# Designing a minibinder for a death domain-containing protein

The binder covers a patch of helices and a neighbouring loop on a death domain-containing protein from Percomorphaceae fish. This surface mixes leucine, alanine and valine with charged and polar side chains.

Target sequence: MSTDVPAVPPRPNGDDCRLPDSVLQNVPSDRELSRLASRLGAEWEMVLLDLGVSAEALYRCRSDHSLNTQAAALASLVLWRRSEGRKATLGRLLRSLEAAGVHPSVLEDAVMC

Starting binder, 90 residues: SSEEEAELKEEARRDGRESLRPLRAESPSLSPSEKRRRARRIIEEFMEREGRRNPRIAWAAMLDAIFELFSRAGDEDDAAEFISFAIDLQ

Predicted complex (target, then binder):
Amino acid sequence: MSTDVPAVPPRPNGDDCRLPDSVLQNVPSDRELSRLASRLGAEWEMVLLDLGVSAEALYRCRSDHSLNTQAAALASLVLWRRSEGRKATLGRLLRSLEAAGVHPSVLEDAVMC
Amino acid sequence: SSEEEAELKEEARRDGRESLRPLRAESPSLSPSEKRRRARRIIEEFMEREGRRNPRIAWAAMLDAIFELFSRAGDEDDAAEFISFAIDLQ
Repeated sequence: MSTDVPAVPPRPNGDDCRLPDSVLQNVPSDRELSRLASRLGAEWEMVLLDLGVSAEALYRCRSDHSLNTQAAALASLVLWRRSEGRKATLGRLLRSLEAAGVHPSVLEDAVMC
Repeated sequence: SSEEEAELKEEARRDGRESLRPLRAESPSLSPSEKRRRARRIIEEFMEREGRRNPRIAWAAMLDAIFELFSRAGDEDDAAEFISFAIDLQ
């Protein structure tokens, strides 16, 4: 197979993502964060660290007293959005999800459904 | 002791769920503003009561209760909003 075939250039922010760039510039809503947290698995800590949430903040959200890692993920996402303000965009979130190996459909489902 | 801590955790978890359960049941019939006011009041009272005894246990119990009652039952924007109230009281 030749490299001369016109290749769809990979986009670092998820070419498989069906969300328009204009949507990716939005800050995620409460509903979107809750839906995302419900769909994240073990990768949630890695995602939040990549987003810039401190390890100390994550330890507070993942208290040894909590039984539900999805609740910790949601609390961490809410903290991230609050701390970053307008910079806490779906596009930024998509990049960290991809870096943690999370398929773009996870974010798409949180936003579009 | 660790036995005393385990009892406090279980009591806080039960109390958090019981505090929010009536709101979950009434939620479809409440206006959004009524729901927010009641949620905030419930969370505030819980954190004032249980947070004075053990703030980390109280916080974890309330997070678990909010997520369990509102995130999986289809009121997903409520879960994030109510968690925001809890964070504000921290």

No experiment backs the structures or binding outcomes here; all are computed. Each round changes the binder and is compared with the parent sequence, the best design so far.

## Helices 3 and 4 of the binder

Q: What does W59F + D64E + F67Y, all in helix 3, do in round 1?

A: Predicted binding is improved, and this becomes the parent sequence. F59 settles against target R60 and C61, which tryptophan only grazed. E64 gives up hydrogen bonds to target S66 and the L67 backbone and rests on N68. Y67 keeps the ring's contacts with target Q70, A71 and L74 and adds a hydrogen bond to Q70. The changes arrive together, so none can claim the gain alone.

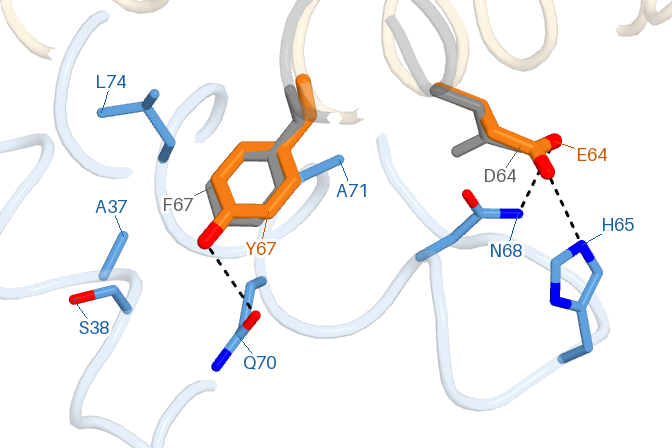
F67Y and D64E near target H65, N68, Q70, A71 and L74, with old side chains gray, new ones orange and target residues blue. Throughout, dashed lines are the polar contacts of just the one model drawn; the discussion ignores those that don't recur across predictions.

Q: How does I87N, in helix 4, fare in round 2?

A: Predicted binding is much weaker. Isoleucine lies against target A75, V78 and L79, while the asparagine variant cannot be placed reliably. A polar amide is probably a poor partner for this greasy patch.

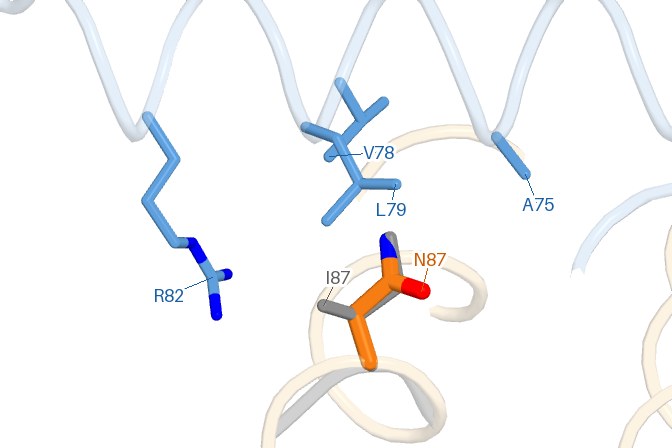
I87N, overlaid on the parent's pose, near target A75, V78, L79 and R82.

Q: Round 3 lengthens an acid in helix 4 with D77E. What follows?

A: Predicted binding is stronger, and the change is kept. Both acids lie against target D30 and R31, so the contacts do not explain the gain. Glutamate's greater preference for helices may contribute.

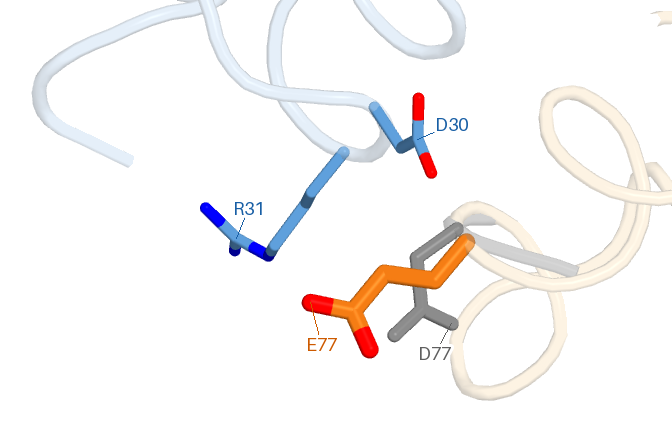
D77E beside target D30 and R31.

## The target's loop and flanking helices

Q: What comes of K9L, in helix 1, in round 4?

A: Predicted binding is sharply reduced. Lysine forms a salt bridge with D64 in the target's loop, whereas leucine only brushes S66. A hydrophobic side chain seems ill suited to this polar edge.

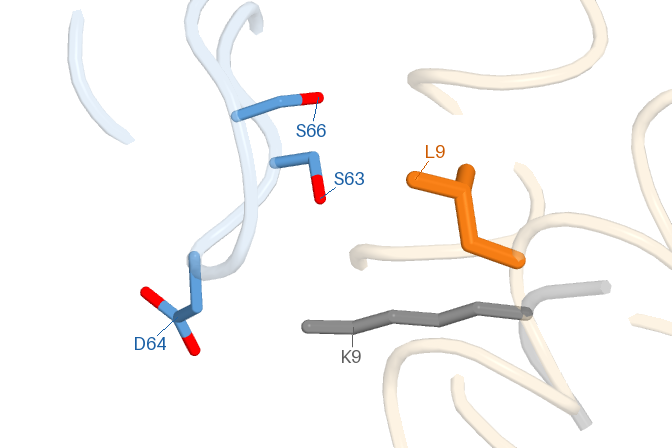
K9L near target S63, D64 and S66.

Q: Round 5 combines R56I + A80L + I87F across helices 3 and 4. What is the result?

A: Predicted binding is far weaker, with no dependable pose. In the parent, R56 lies on target Y59 and pairs with target D64, A80 sits against target D30 and L74, and I87 covers the greasy patch. Lost charge or added bulk could be responsible, but the effects cannot be separated.

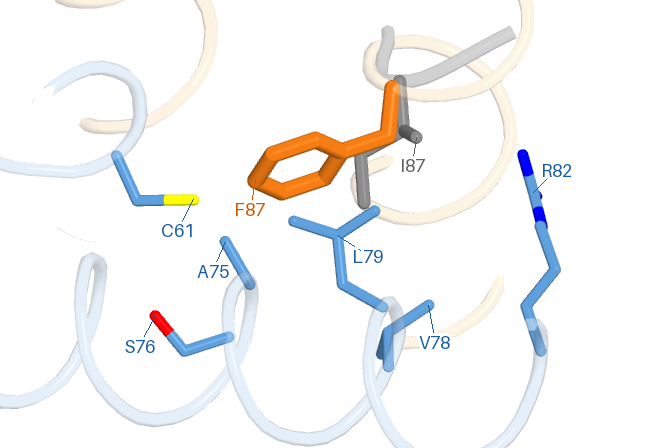
I87F, overlaid on the parent's pose, near target A75, V78, L79 and R82.

Q: What about E76L, in helix 4, in round 6?

A: Predicted binding is greatly reduced, and the binder's placement becomes uncertain. The parent's glutamate forms a salt bridge with target R35 and a backbone hydrogen bond to target S34. Leucine has no charge to offer the arginine, which may explain the loss.

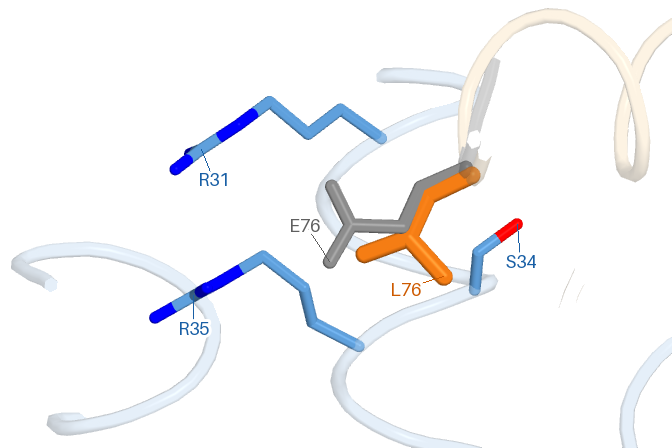
E76L, overlaid on the parent's pose, near target R31, S34 and R35.

Q: Round 7 tries I87M. How does methionine compare?

A: Predicted binding is much weaker, and no trustworthy pose emerges. Methionine is hydrophobic too, so greasiness alone appears insufficient against target A75, V78 and L79. Isoleucine's compact, branched shape probably matters.

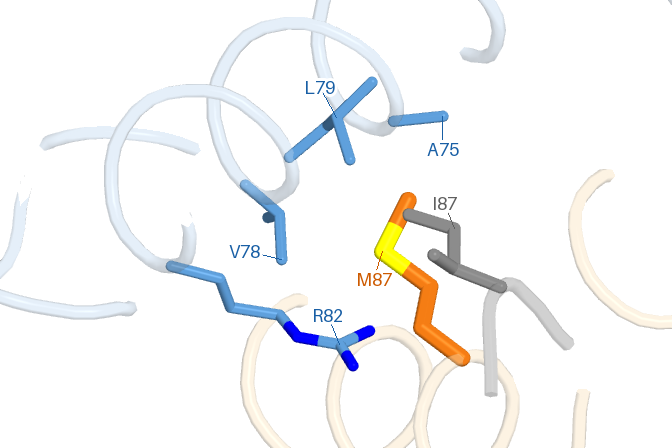
I87M near target A75, V78, L79 and R82.

Q: What does R56H, in helix 3, do in round 8?

A: It leaves predicted binding far weaker and the pose unresolved. Arginine can lie along target Y59 while reaching target D64 with its charge. Histidine, shorter and mostly neutral, is unlikely to do both.

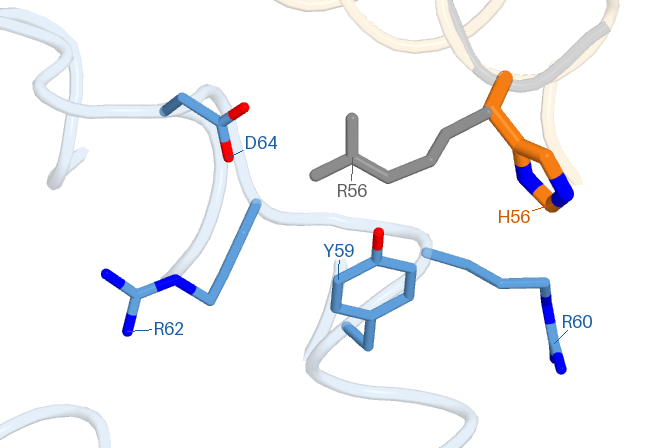
R56H, overlaid on the parent's pose, near target Y59, R60, R62 and D64.

Q: Round 9 restores phenylalanine with Y67F. Does it matter?

A: Predicted binding is essentially unchanged, and the parent keeps Y67. Both rings rest on target Q70, A71 and L74, and phenylalanine also touches S38. The hydroxyl appears dispensable, so it is a doubtful explanation for round 1.

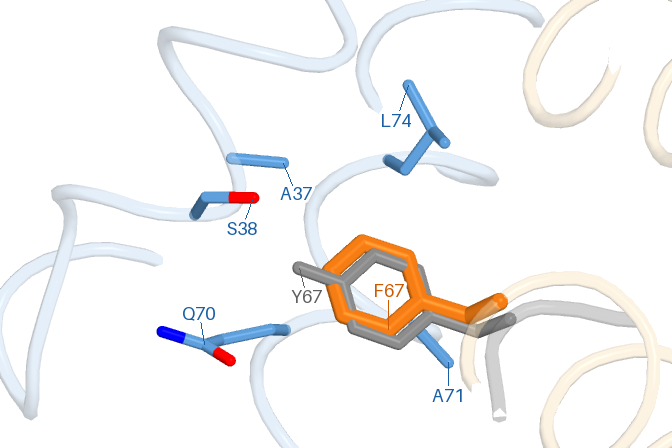
Y67F near target S38, Q70, A71 and L74.

Q: What happens with E64P + E77T + I83T, in helices 3 and 4, in round 10?

A: Predicted binding is about the same, so the parent stays. P64 loses the hydrogen bond to target N68, T77 only skims target D30 and R31, and T83 keeps target A75 but loses L74. Around target D64, binder R13 gains a salt bridge as K9 and R56 lose theirs, and the like charge of binder E5 is no longer close. These shifts may offset one another.

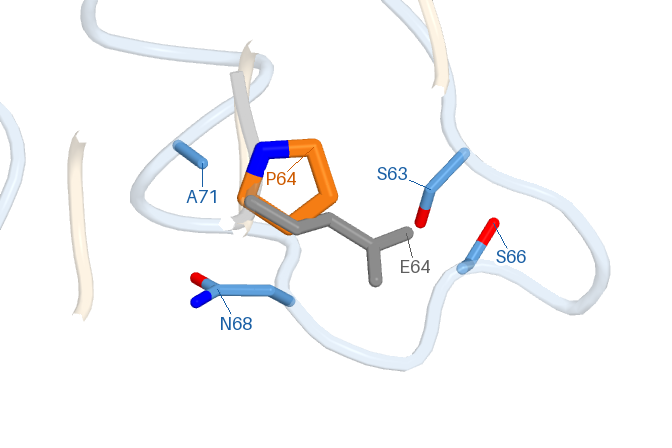
E64P near target S63, S66, N68 and A71.

## Helix 4, helix 3 and the polar rim

Q: Round 11 makes the change E81L in helix 4. With what effect?

A: Predicted binding is strongly reduced. Glutamate only grazes target D30, and leucine makes no lasting contact with the target. Binder I87 also loses touch with target L79, hinting at a shift of the helix, but the contacts hardly explain so large a drop.

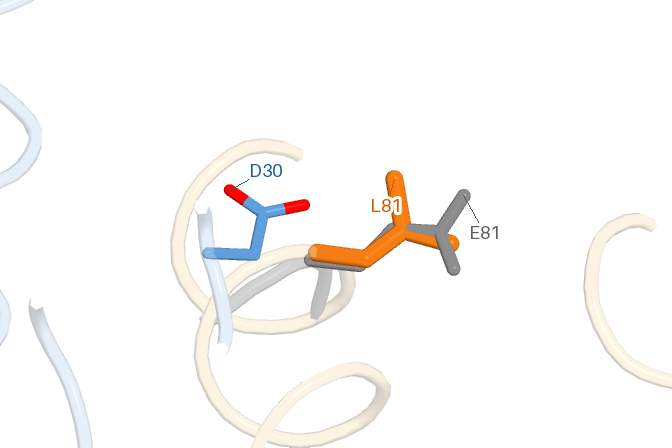
E81L near target D30.

Q: How does the shorter acid of E76D do in round 12?

A: Predicted binding is much weaker. Aspartate touches target R31 and hydrogen-bonds to S34, but the salt bridge to R35 is gone, and binder E77 loses contact with R31. Together with E76L, this suggests that the position needs reach as well as charge.

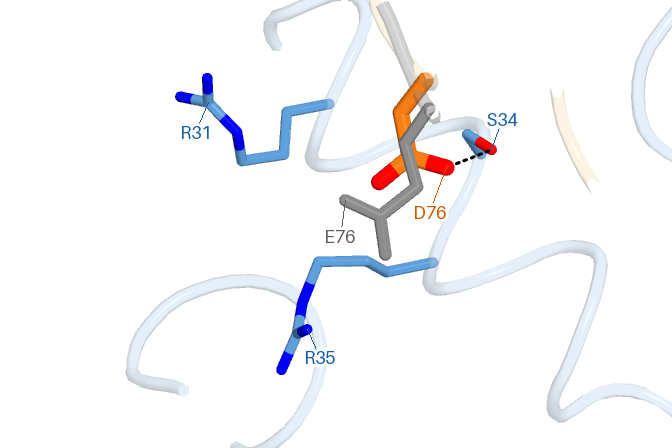
E76D beside target R31, S34 and R35.

Q: What does A65V, in helix 3, bring in round 13?

A: Predicted binding is improved, and the variant becomes the parent sequence. Neither alanine nor valine holds a contact with the target. Elsewhere, binder K9 trades its salt bridge with target D64 for a hydrogen bond to S63, and binder E76 packs less on target S34. The benefit is presumably indirect, perhaps through the binder's own packing.

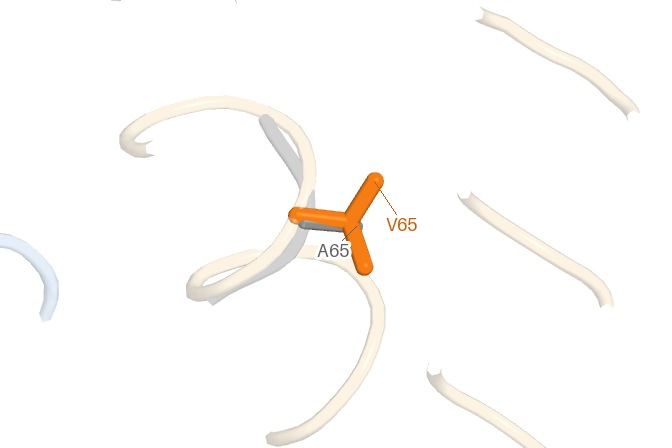
A65V, with no target residue close enough to draw.

Q: Round 14 introduces E76P. What is the outcome?

A: Predicted binding is far weaker, and the complex cannot be modelled with confidence. In this parent, E76 pairs with both R31 and R35 of the target and hydrogen-bonds to S34 through its backbone. Proline lacks both the charge and a backbone NH, and either loss could matter.

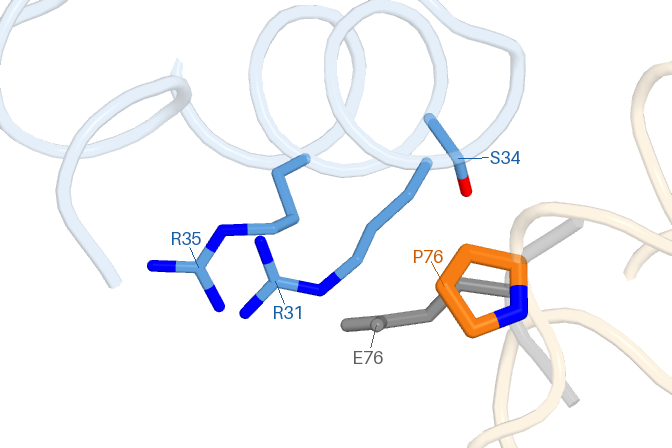
E76P, overlaid on the parent's pose, near target R31, S34 and R35.

Q: How does K9R, in helix 1, compare in round 15?

A: Predicted binding is roughly unchanged, and K9 stays. Arginine gives up the hydrogen bond to target S63 and only lightly touches S63, D64 and H65. Given K9L, a positive charge near the loop may matter more than any particular bond.

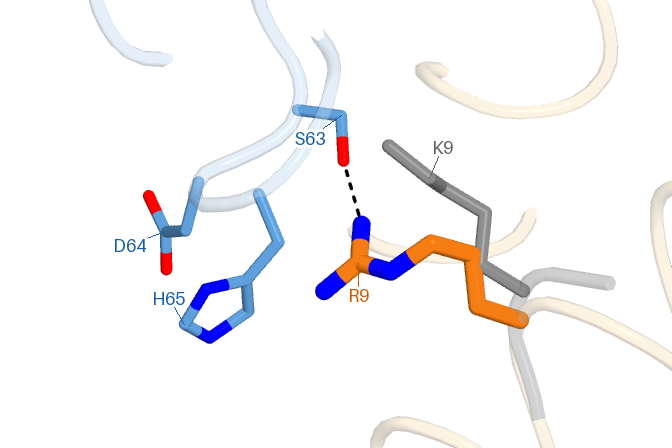
K9R near target S63, D64 and H65.

Q: What does R56G + E64D + E76D, in helices 3 and 4, do in round 16?

A: Predicted binding is greatly reduced. G56 loses arginine's contacts with target Y59 and D64, and binder D64 loses the hydrogen bond to target S63. D76 bonds to target S34 but forms no salt bridge with R31 or R35. E76D alone was costly in round 12 and probably contributes, though the other changes may too.

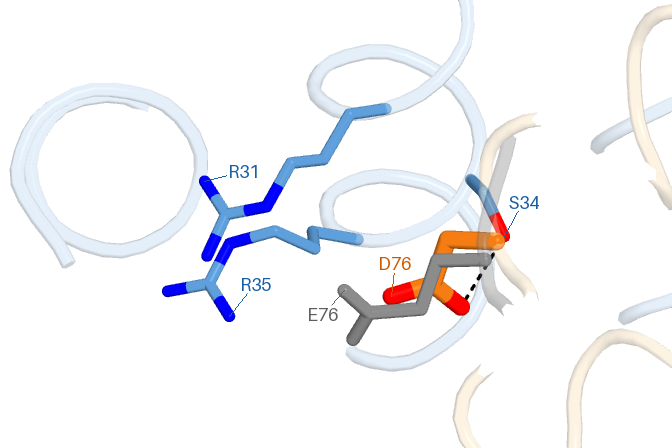
E76D beside target R31, S34 and R35.

## The whole interface

The best design comes from round 13 and carries W59F + D64E + A65V + F67Y + D77E. Its predicted binding is far stronger than that of the starting binder, and its interface is modelled with confidence.

Final sequence: SSEEEAELKEEARRDGRESLRPLRAESPSLSPSEKRRRARRIIEEFMEREGRRNPRIAFAAMLEVIYELFSRAGDEEDAAEFISFAIDLQ

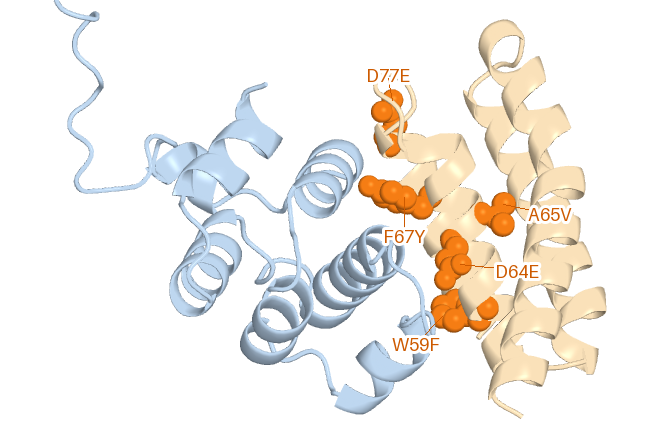
The final complex, with the target pale blue, the binder pale orange and side chains that differ from the start as orange spheres.

The predictions favor a hydrophobic centre with well-placed charges around it. At the centre, they favor isoleucine at binder position 87 against target V78 and L79, and an aromatic ring, tyrosine or phenylalanine, at 67 over target Q70, A71 and L74. Binder L63, A80 and I83 fill out this centre, and D88 pairs with target R82, though none is tested alone.

At the rim, they favor glutamate at binder position 76 for target R31 and R35, arginine at 56 for target Y59 and D64, and lysine or arginine at 9 near the target's loop. Glutamate at 77 and 81 and valine at 65 are also preferred, for reasons the contacts leave unclear.

They argue against shortening or neutralizing binder E76, putting histidine at 56, placing leucine at 9 or 81, and replacing I87, even with the similarly hydrophobic methionine.